# Editing an antibody against bone morphogenetic protein 3

A tryptophan sits on a helix of human bone morphogenetic protein 3, one turn from a second tryptophan. Its indole ring offers a partner both a broad nonpolar face and a hydrogen-bond donor. The binder here is an antibody Fv.

Target sequence: QWIEPRNCARRYLKVDFADIGWSEWIISPKSFDAYYCSGACQFPMPKSLKPSNHATIQSIVRAVGVVPGIPEPCCVPEKMSSLSILFFDENKNVVLKVYPNMTVESCACR

Starting antibody: VH: QVQLVQSGAEVKKPGASVKVSCKASGYTFTISPIHWVRQAPGQGLEWMGYIHPFFEITKYNEKFKGKATMTSDTSASTAYMELSSLRSDDTAVYYCARGAVGRQYVLDYWGQGTTVTVSS VL: DIVMTQSPSTLSASVGDRVTITCKASQSISNYLAWYQQKPGKAPKLLISDATSLQSGVPSRFSGSGSGTEFTLTISSLQPDDFATYFCQQYNSLPLTFGQGTKLEIK

Here is the predicted structure of the unmutated complex.
């Protein structure tokens, strides 16, 4: 059976800190929505895939077929956001730290 | 293949300090803590603490607070432990070990050990 | 701190023997126990985690059992490569603590 191609999109992923063994010192959150990017960047790429000019040209060159072995553009995070984590430090003080690039907000073909 | 490679043996005089390195390879350095464990001659194993490089968080065994300082350099995939104000009873082999993914207090890969000898 | 007490401290045995090493915790540690093997001049090697779970690449002649306060490591048929010192380690709470070790020697 053929697998239908799915367009590049943000897919849901919830990360539970206990599942990856990081939960002992974390007060909050216990989990967060990380998401991930997956899917095809097929010619012709709609605007919703947010292709760069480079990705658009790469896709065209592949579709035309004059240069063999050119891959599709990649589905990757475009915009990401931070996560604030509360934890206990060495001295049992409550500390809030902001960790960048923890959640995918949008995906793009690049 | 996961590998932890430690710096070479050190001979120091009392009162000096020493910094032992532990270079990780074969996995993403930031996913697990690096633990430090000492073994004095003819003795058992004694947990000193860990550093988690993703969060830059350290946890020390109370016995080694003020003696040991654990740091990491994520760009070099290397953990460090500095021992200060060395005394003869600090003579030991010092191991770094990786916390297992999903079981951060289980030590699944160990460095080869660094012998620190403190003598006058 | 949770004290881990191993027995015996030294064990003499022959190739082919079945041996058992015991580790006792000063308070319940559920199944949060690991076993390590250490040969002279070498780093410890993880054998078993979660009291019973064999680490990948460890021979099936090694097995662990127990929960709560009493745990055993069993080697069903000793091989020459098994003569070493064995440590248990609890990870129920910090600080992590090890048993004092059991040296397994050729009889």
């Amino acid at each position: 059976q053929w697998i239908e191609p799915r367009n590049c999109a943000r897919r849901y992923l919830k990360v539970d800190f206990a599942d990856i063994g990081w939960s002992e010192w974390i007060i909050s959150p216990k989990s967060f929505d990380a998401y991930y990017c997956s899917g095809a960047c097929q010619f012709p790429m709609p605007k919703s895939l947010k292709p760069s000019n480079h990705a658009t040209i790469q896709s065209i060159v592949r579709a035309v077929g004059v240069v063999p072995g050119i891959p599709e553009p990649c589905c990757v995070p475009e915009k990401m956001s931070s996560l604030s984590i509360l934890f206990f430090d060495e001295n049992k003080n409550v500390v809030l730290k902001v960790y960048p690039n923890m959640t995918v907000e949008s995906c793009a073909c690049r | 293949q996961v590998q932890l490679v430690q710096s070479g043996a050190e001979v120091k005089k009392p009162g000096a300090s020493v910094k032992v390195s532990c270079k990780a390879s074969g996995y993403t350095f930031t996913i697990s803590p690096i633990h430090w464990v000492r073994q004095a001659p003819g003795q058992g194993l004694e947990w000193m603490g860990y550093i988690h490089p993703f969060f830059e968080i350290t946890k020390y065994n109370e016995k080694f607070k003020g003696k040991a300082t654990m740091t990491s350099d994520t760009s070099a995939s290397t953990a460090y432990m500095e021992l200060s104000s060395l005394r003869s009873d600090d003579t030991a082999v010092y191991y770094c070990a990786r916390g297992a993914v999903g079981r951060q207090y289980v030590l699944d890969y160990w460095g080869q050990g660094t012998t620190v000898t403190v003598s006058s | 701190d949770i004290v881990m007490t191993q027995s015996p401290s030294t064990l003499s045995a022959s190739v082919g023997d079945r041996v058992t090493i015991t580790c006792k915790a000063s308070q319940s540690i559920s199944n949060y126990l690991a076993w390590y093997q250490q040969k002279p001049g070498k780093a410890p090697k993880l054998l078993i985690s979660d009291a019973t779970s064999l680490q990948s690449g460890v021979p099936s002649r090694f097995s662990g059992s127990g929960s709560g306060t009493e745990f055993t490591l069993t080697i069903s048929s000793l091989q020459p490569d098994d003569f070493a010192t064995y440590f248990c380690q609890q990870y129920n709470s910090l600080p992590l603590t090890f048993g004092q070790g059991t040296k397994l020697e050729i009889k």

All structures and binding effects described here are computed predictions, not measurements. Each step edits the parent sequence, meaning the best design so far. Numbering runs sequentially along each chain, not by an antibody scheme, and antibody residues are marked heavy or light.

## 1. Heavy K59N

Heavy K59N, in CDR-H2, is predicted to be neutral. A long cation becomes a short amide, but neither version has a reliable placement on the target, so contacts offer no explanation. The starting antibody remains the parent sequence.

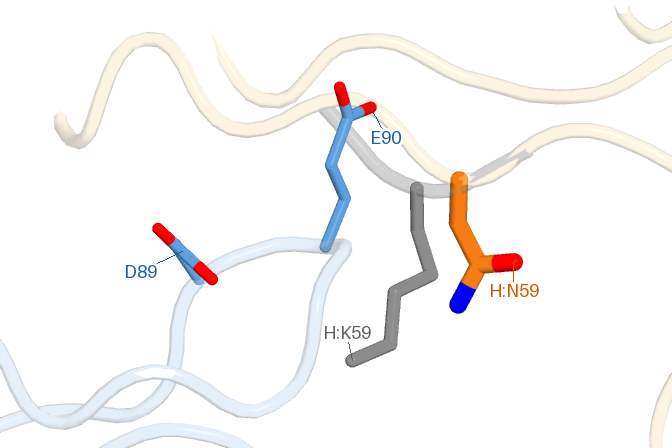
Heavy K59N with target D89 and E90, showing the old side chain in gray, the new one in orange and target residues in blue. Only one of the repeated predictions is pictured each time, with dashes for its possible hydrogen bonds; the description keeps to bonds found in a majority of the models.

## 2. Heavy H52L

Heavy H52L is expected to hurt and is dropped. It replaces a flat, polar ring in CDR-H2 with a branched hydrocarbon. The binding geometry is uncertain before and after, leaving the cause open.

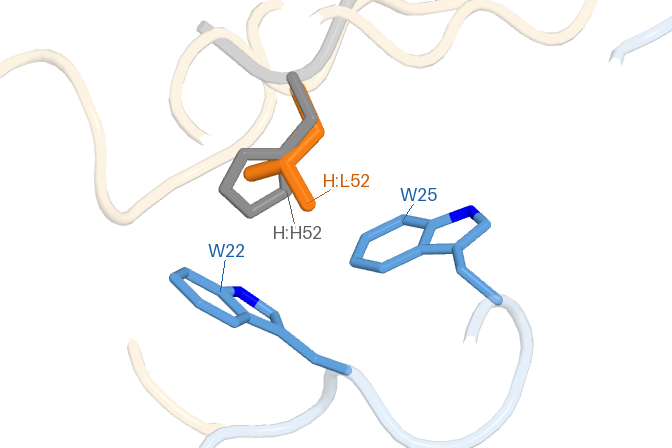
Heavy H52L with target W22 and W25.

## 3. Heavy I31L, F55I and K59Y

Together, heavy I31L, F55I and K59Y are predicted to be deleterious. They shift a branch point in CDR-H1, remove one ring from CDR-H2 and add another. With no dependable complex to inspect, no single edit can be blamed, and none is kept.

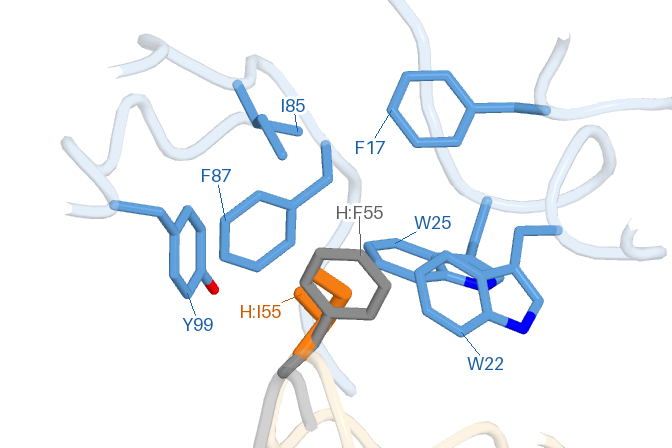
Heavy F55I with target F17, W22, W25, I85, F87 and Y99.

## 4. Heavy P33V

Heavy P33V is predicted to be strongly beneficial and enters the parent sequence. The antibody now takes a defined position, with this CDR-H1 valine against target W25. Valine supplies a compact nonpolar surface and restores the backbone NH that proline lacks, so the gain may reflect direct packing, a less constrained loop, or both.

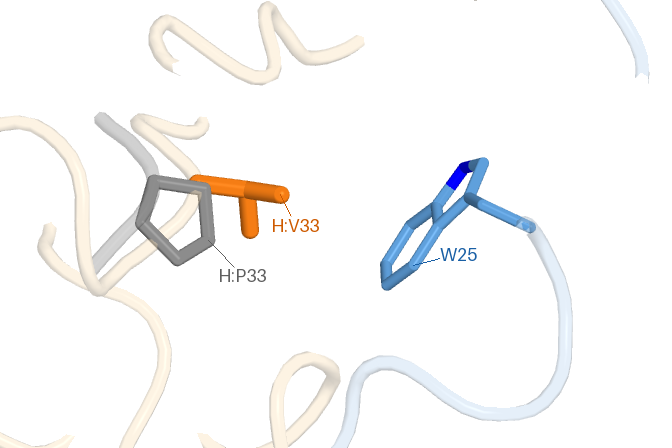
Heavy P33V with target W25.

## 5. Heavy H52F, V101I and R103T

The combination of heavy H52F, V101I and R103T is predicted to be neutral and is not retained. Heavy F52 lies against target W22 and W25, as the histidine does. In CDR-H3, heavy I101 only grazes target I20, where valine packs, and heavy T103 brushes target G21 in place of an unengaged arginine. Heavy I31 gains packing on target W22, while heavy G102 loses its backbone hydrogen bond to target I20. Such changes may cancel.

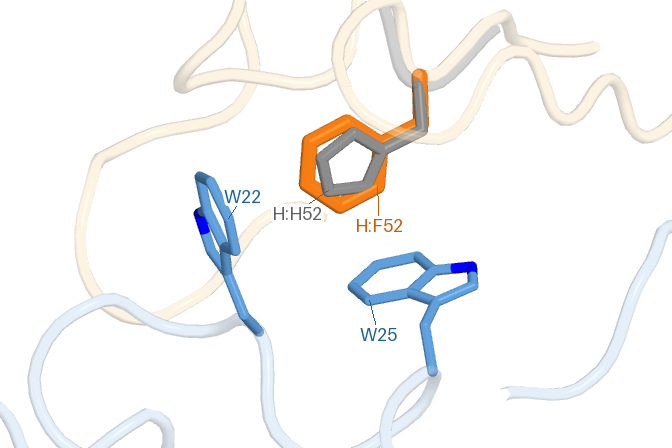
Heavy H52F with target W22 and W25.

## 6. Heavy H52F, V101I and G102R

Heavy H52F, V101I and G102R are expected to help slightly, and all are carried forward. The first two make the same contacts as in step 5. At heavy 102, glycine's backbone hydrogen bond to target I20 gives way to an arginine that rests on target D19, pairs with its carboxylate and hydrogen-bonds to its backbone. Charge pairing plausibly supplies the gain, although step 5 also differs at heavy 103.

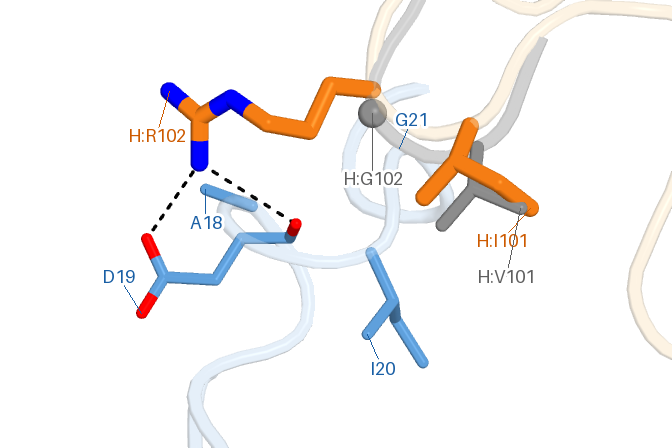
Heavy G102R and V101I with target A18, D19, I20 and G21.

## 7. Heavy T58I, R102Y and Y105I

Heavy T58I, R102Y and Y105I are predicted to be strongly deleterious and are discarded. Heavy 58 loses its hydrogen bond to target E90, heavy 102 its salt bridge to target D19, and heavy 105 its hold on target E24 and W25. Heavy Y50 also leaves target W25. Each edit deprives a target carboxylate of a partner, a likely shared reason for the decline.

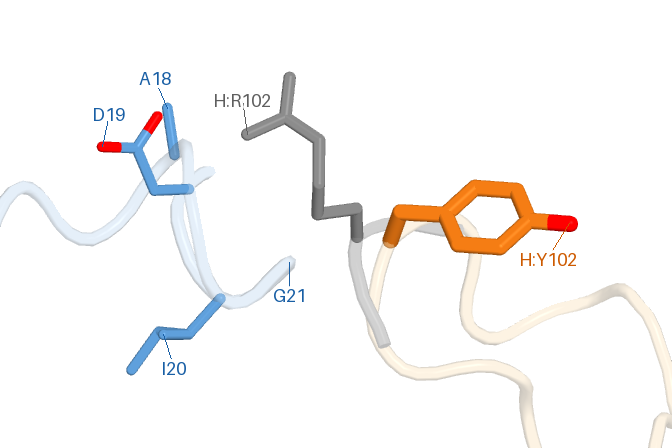
Heavy R102Y with target A18, D19, I20 and G21.

## 8. Heavy Y50I, F55Y and T58I

With heavy Y50I, F55Y and T58I, the predicted effect is strongly deleterious. In the parent sequence, which stands, heavy Y50 and T58 hydrogen-bond to target W25 and E90 respectively, and heavy F55 nestles among target W22, W25, I26, F87 and Y99. The variant has no reliable placement, perhaps because it removes bonded hydroxyls while adding one in nonpolar surroundings.

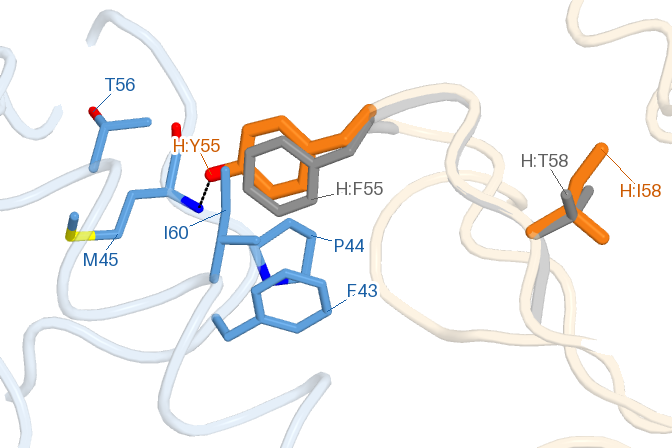
Heavy F55Y and T58I with target F43, P44, M45, T56 and I60, the old binder overlaid on the new pose.

## 9. Heavy F52I, F55E and I57W

Heavy F52I, F55E and I57W are expected to hurt greatly and are rejected. The rings covering the target tryptophans disappear, a bulky indole replaces the isoleucine against target F87, and the complex becomes uncertain. Burying glutamate in a hydrophobic patch is probably costly, though its share cannot be separated.

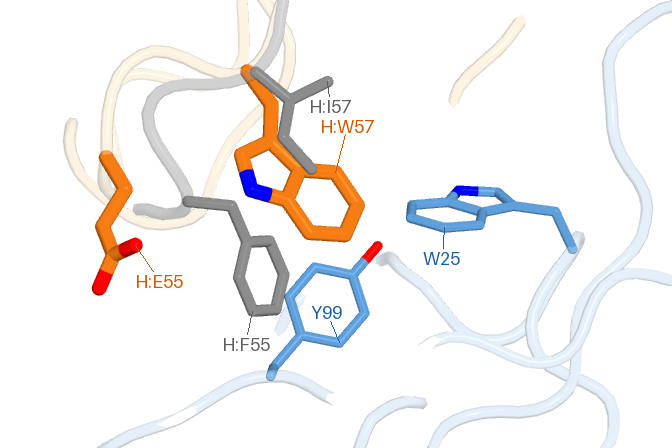
Heavy I57W and F55E with target W25 and Y99, the old binder overlaid on the new pose.

## 10. Heavy Y50V, F54W and T58E

As a set, heavy Y50V, F54W and T58E are predicted to be deleterious and are not kept. Heavy V50 still meets target W25 but loses the hydrogen bond. Heavy W54 keeps target W22 and trades target Y99 for M102. Heavy E58 hardly reaches target E90, threonine's hydrogen-bond partner, possibly because the two acids repel.

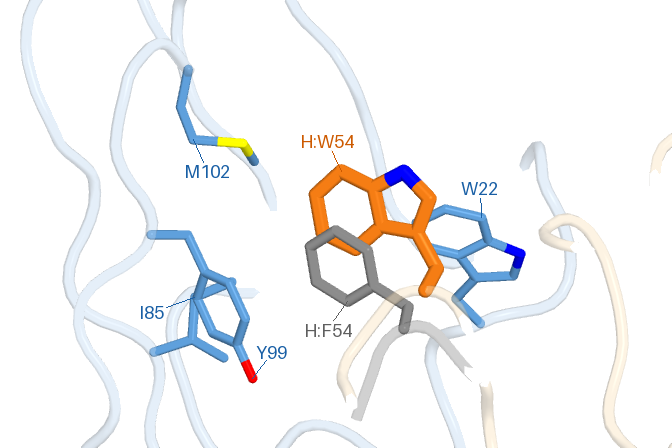
Heavy F54W with target W22, I85, Y99 and M102.

## 11. Heavy Q104H

Heavy Q104H is predicted to be neutral, so glutamine stays. Histidine keeps the packing on target W25, gives up target G21 and hydrogen-bonds to target E24. Neighboring heavy Y105 loses its packing on target E24 and W25, suggesting that the new bond merely offsets other losses.

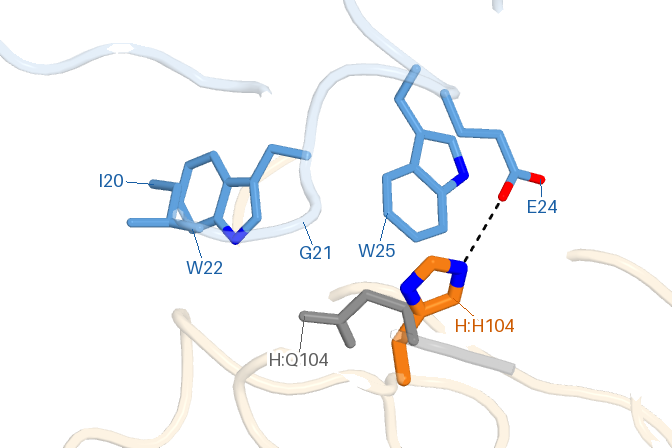
Heavy Q104H with target I20, G21, W22, E24 and W25.

## 12. Heavy F52V, F55R and T58N

Combining heavy F52V, F55R and T58N is expected to hurt severely, and the parent sequence stands. The edits shrink the cover over target W22 and W25, put a cation at the hydrophobic patch and alter the partner of target E90. No trustworthy binding geometry remains. Alongside step 9, this suggests that neither charge suits heavy 55, although both steps also remove heavy F52.

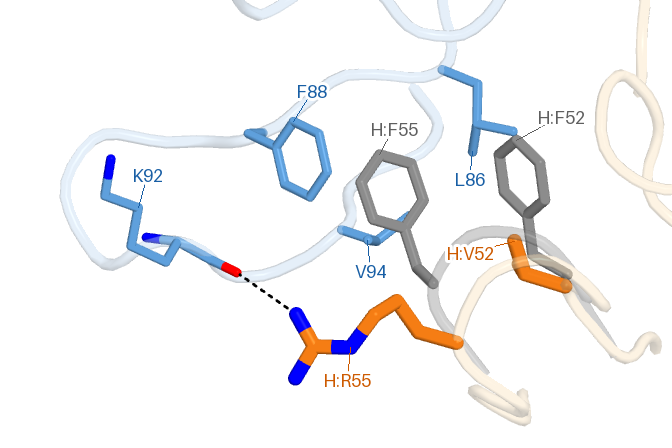
Heavy F55R and F52V with target L86, F88, K92 and V94, the old binder overlaid on the new pose.

## 13. Heavy R102K and R103D, light N92K

Heavy R102K and R103D with light N92K are predicted to be neutral and are left behind. Heavy K102 rests on target D19 without arginine's salt bridge or hydrogen bond, so those bonds appear dispensable in this combination. Heavy 103 and light 92, the latter in CDR-L3, make no persistent target contact before or after.

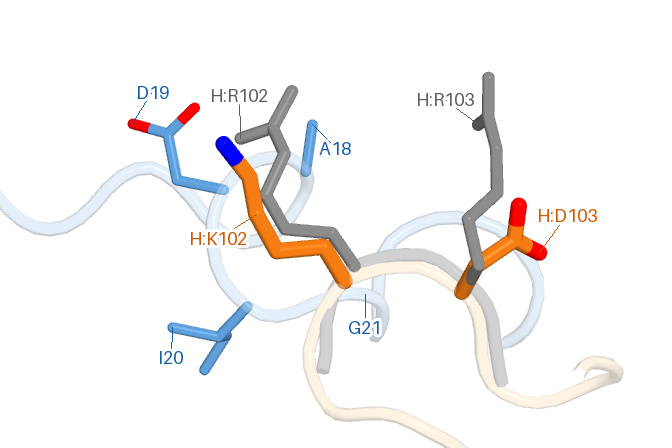
Heavy R102K and R103D with target A18, D19, I20 and G21.

## 14. Heavy F52L and R102K, light N92K

Heavy F52L and R102K with light N92K are predicted to be strongly deleterious and are dropped. The lysines behave as in step 13. Heavy L52 still contacts both target tryptophans, but heavy F54 loses target Y99, and heavy F55 loses target W25 and F87. A ring at heavy 52 may organize its neighbors, consistent with step 2. Leucine is the likeliest cause, although this variant also lacks the heavy R103D of step 13.

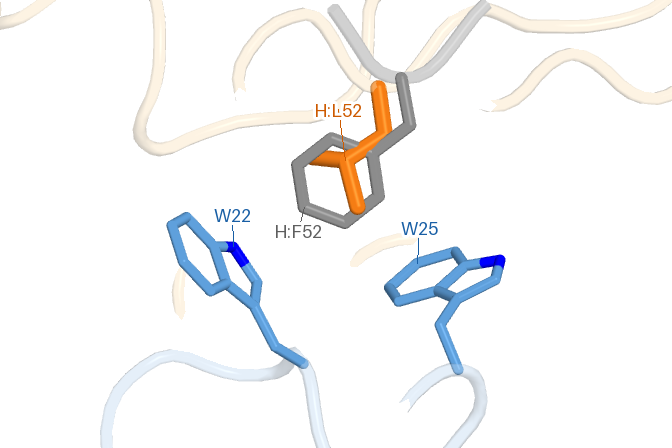
Heavy F52L with target W22 and W25.

## 15. Heavy I31V, Y50I and R102I

Heavy I31V, Y50I and R102I are expected to hurt, and none is retained. Heavy 31 slips from packing and backbone hydrogen bonding with target W22 to a glancing touch. Heavy I50 meets target W25 without tyrosine's hydrogen bond, and heavy I102 leaves target D19 for I20. A new salt bridge between heavy E56 and target K97 apparently does not compensate.

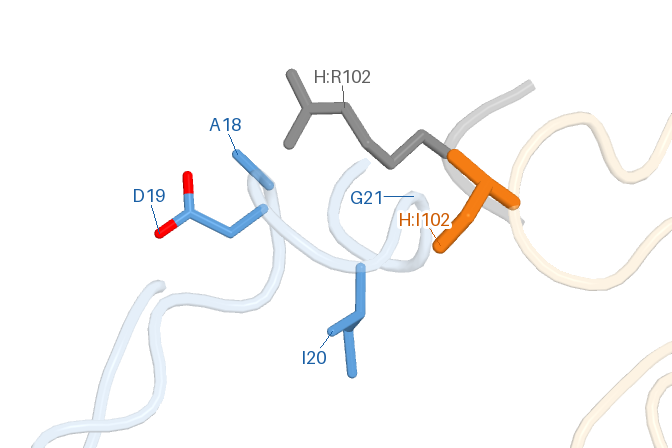
Heavy R102I with target A18, D19, I20 and G21.

## 16. Heavy S32P and I34M, light N92K

Heavy S32P and I34M with light N92K are predicted to be slightly beneficial, and all join the parent sequence. None of these positions steadily touches the target in either form. Elsewhere, heavy I101 gains packing on target I20 and a backbone hydrogen bond to target G21, while heavy F55 exchanges target W25 for I85. A change in loop shape is plausible, but the contacts do not identify the responsible edit.

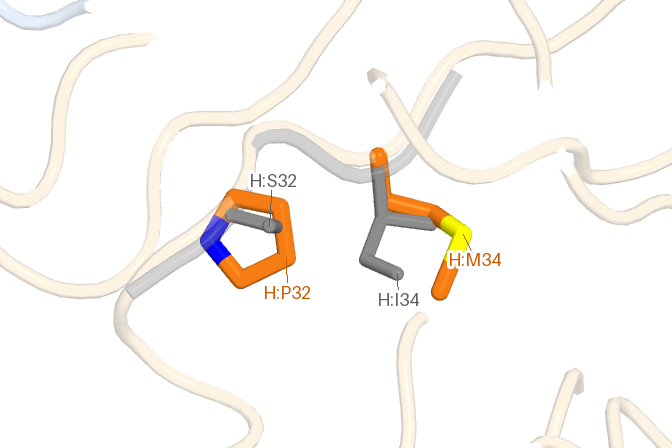
Heavy S32P and I34M, with no target residue near enough to be drawn.

## 17. Heavy Y50I, F52M and F55D

Heavy Y50I, F52M and F55D are expected to hurt greatly and are discarded. They strip CDR-H2 of rings that together contact target W22, W25, I26, I85, F87 and Y99, and the antibody no longer docks convincingly. Lost aromatic surface and an acid facing nonpolar residues are both likely contributors.

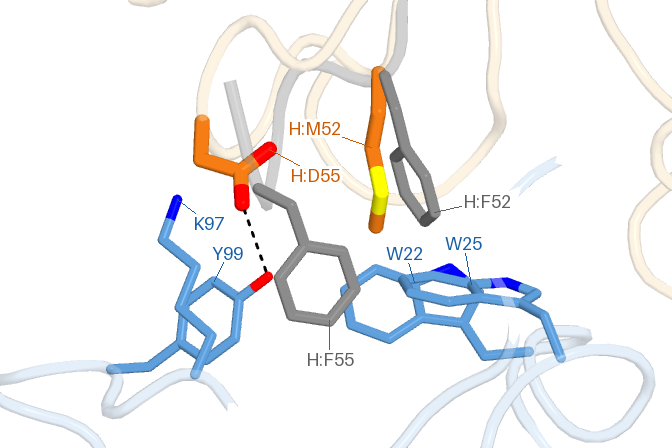
Heavy F55D and F52M with target W22, W25, K97 and Y99, the old binder overlaid on the new pose.

## 18. Heavy F52M, T58R and Y105M

Heavy F52M, T58R and Y105M are predicted to be deleterious, leaving the parent sequence unchanged. Heavy M52 retains both target tryptophans, and heavy R58 replaces a side-chain hydrogen bond to target E90 with a salt bridge. Heavy M105, however, loses tyrosine's bond to target E24 and only skims target W25. The added charge pair seems insufficient to offset the missing rings.

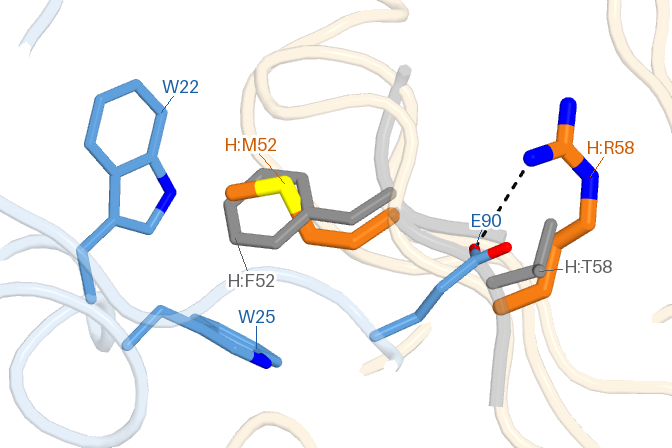
Heavy F52M and T58R with target W22, W25 and E90.

## 19. Heavy E56G, I101V and R102G

Heavy E56G, I101V and R102G are expected to hurt and are not adopted. Heavy 56 has only marginal contacts either way. Heavy V101 loosens from target I20 and loses the backbone bond to target G21, while heavy G102 cannot form the salt bridge with target D19. Heavy Q104 also releases target I20 and G21, pointing to a looser CDR-H3 as the probable cause.

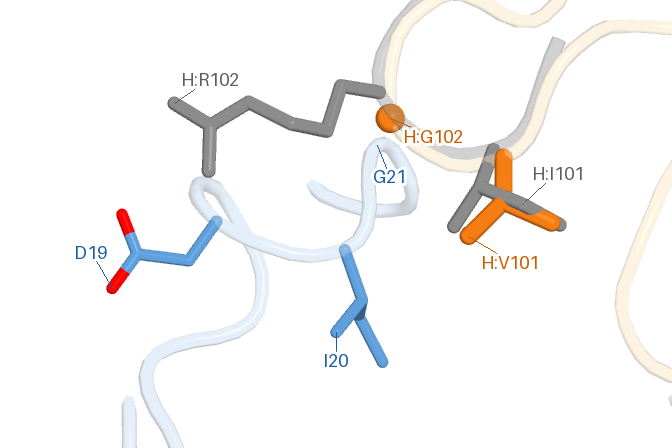
Heavy R102G and I101V with target D19, I20 and G21.

## The resulting design

The best design is that of step 16, carrying heavy S32P, P33V, I34M, H52F, V101I and G102R with light N92K. It is predicted to be far better than the start, chiefly through heavy P33V, and its modelled interface is moderately confident.

Final antibody: VH: QVQLVQSGAEVKKPGASVKVSCKASGYTFTIPVMHWVRQAPGQGLEWMGYIFPFFEITKYNEKFKGKATMTSDTSASTAYMELSSLRSDDTAVYYCARGAIRRQYVLDYWGQGTTVTVSS VL: DIVMTQSPSTLSASVGDRVTITCKASQSISNYLAWYQQKPGKAPKLLISDATSLQSGVPSRFSGSGSGTEFTLTISSLQPDDFATYFCQQYKSLPLTFGQGTKLEIK

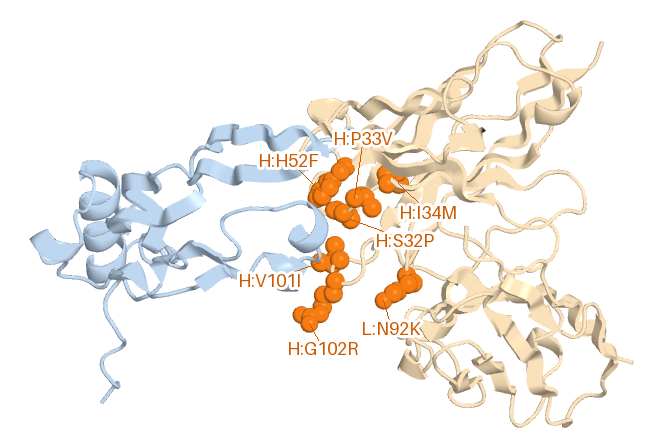
The final complex, with the target in pale blue, the binder in pale orange and side chains that differ from the start as orange spheres.

## What this target wants from a binder

The predictions favor a largely aromatic heavy-chain surface around target W22 and W25. Valine in place of proline at heavy 33 is the clearest single gain. Heavy I31, Y50, F52 and F54 surround the tryptophans, while heavy F55 and I57 extend nonpolar contact onto the target strands around F87.

At the acidic rim, the predictions favor hydroxyls at heavy T58 and Y105 for target E90 and E24, and a cation at heavy 102 for target D19. Heavy I101 and Q104 add packing and hydrogen bonds along target I20 and G21, with histidine tolerated at heavy 104.

They disfavor non-aromatic residues at heavy 50, 52 and 105, charge at heavy 55, and nonpolar replacements for the rim's polar partners. Most of these preferences are inferred from grouped edits, so the overall pattern is firmer than the rule for any one position.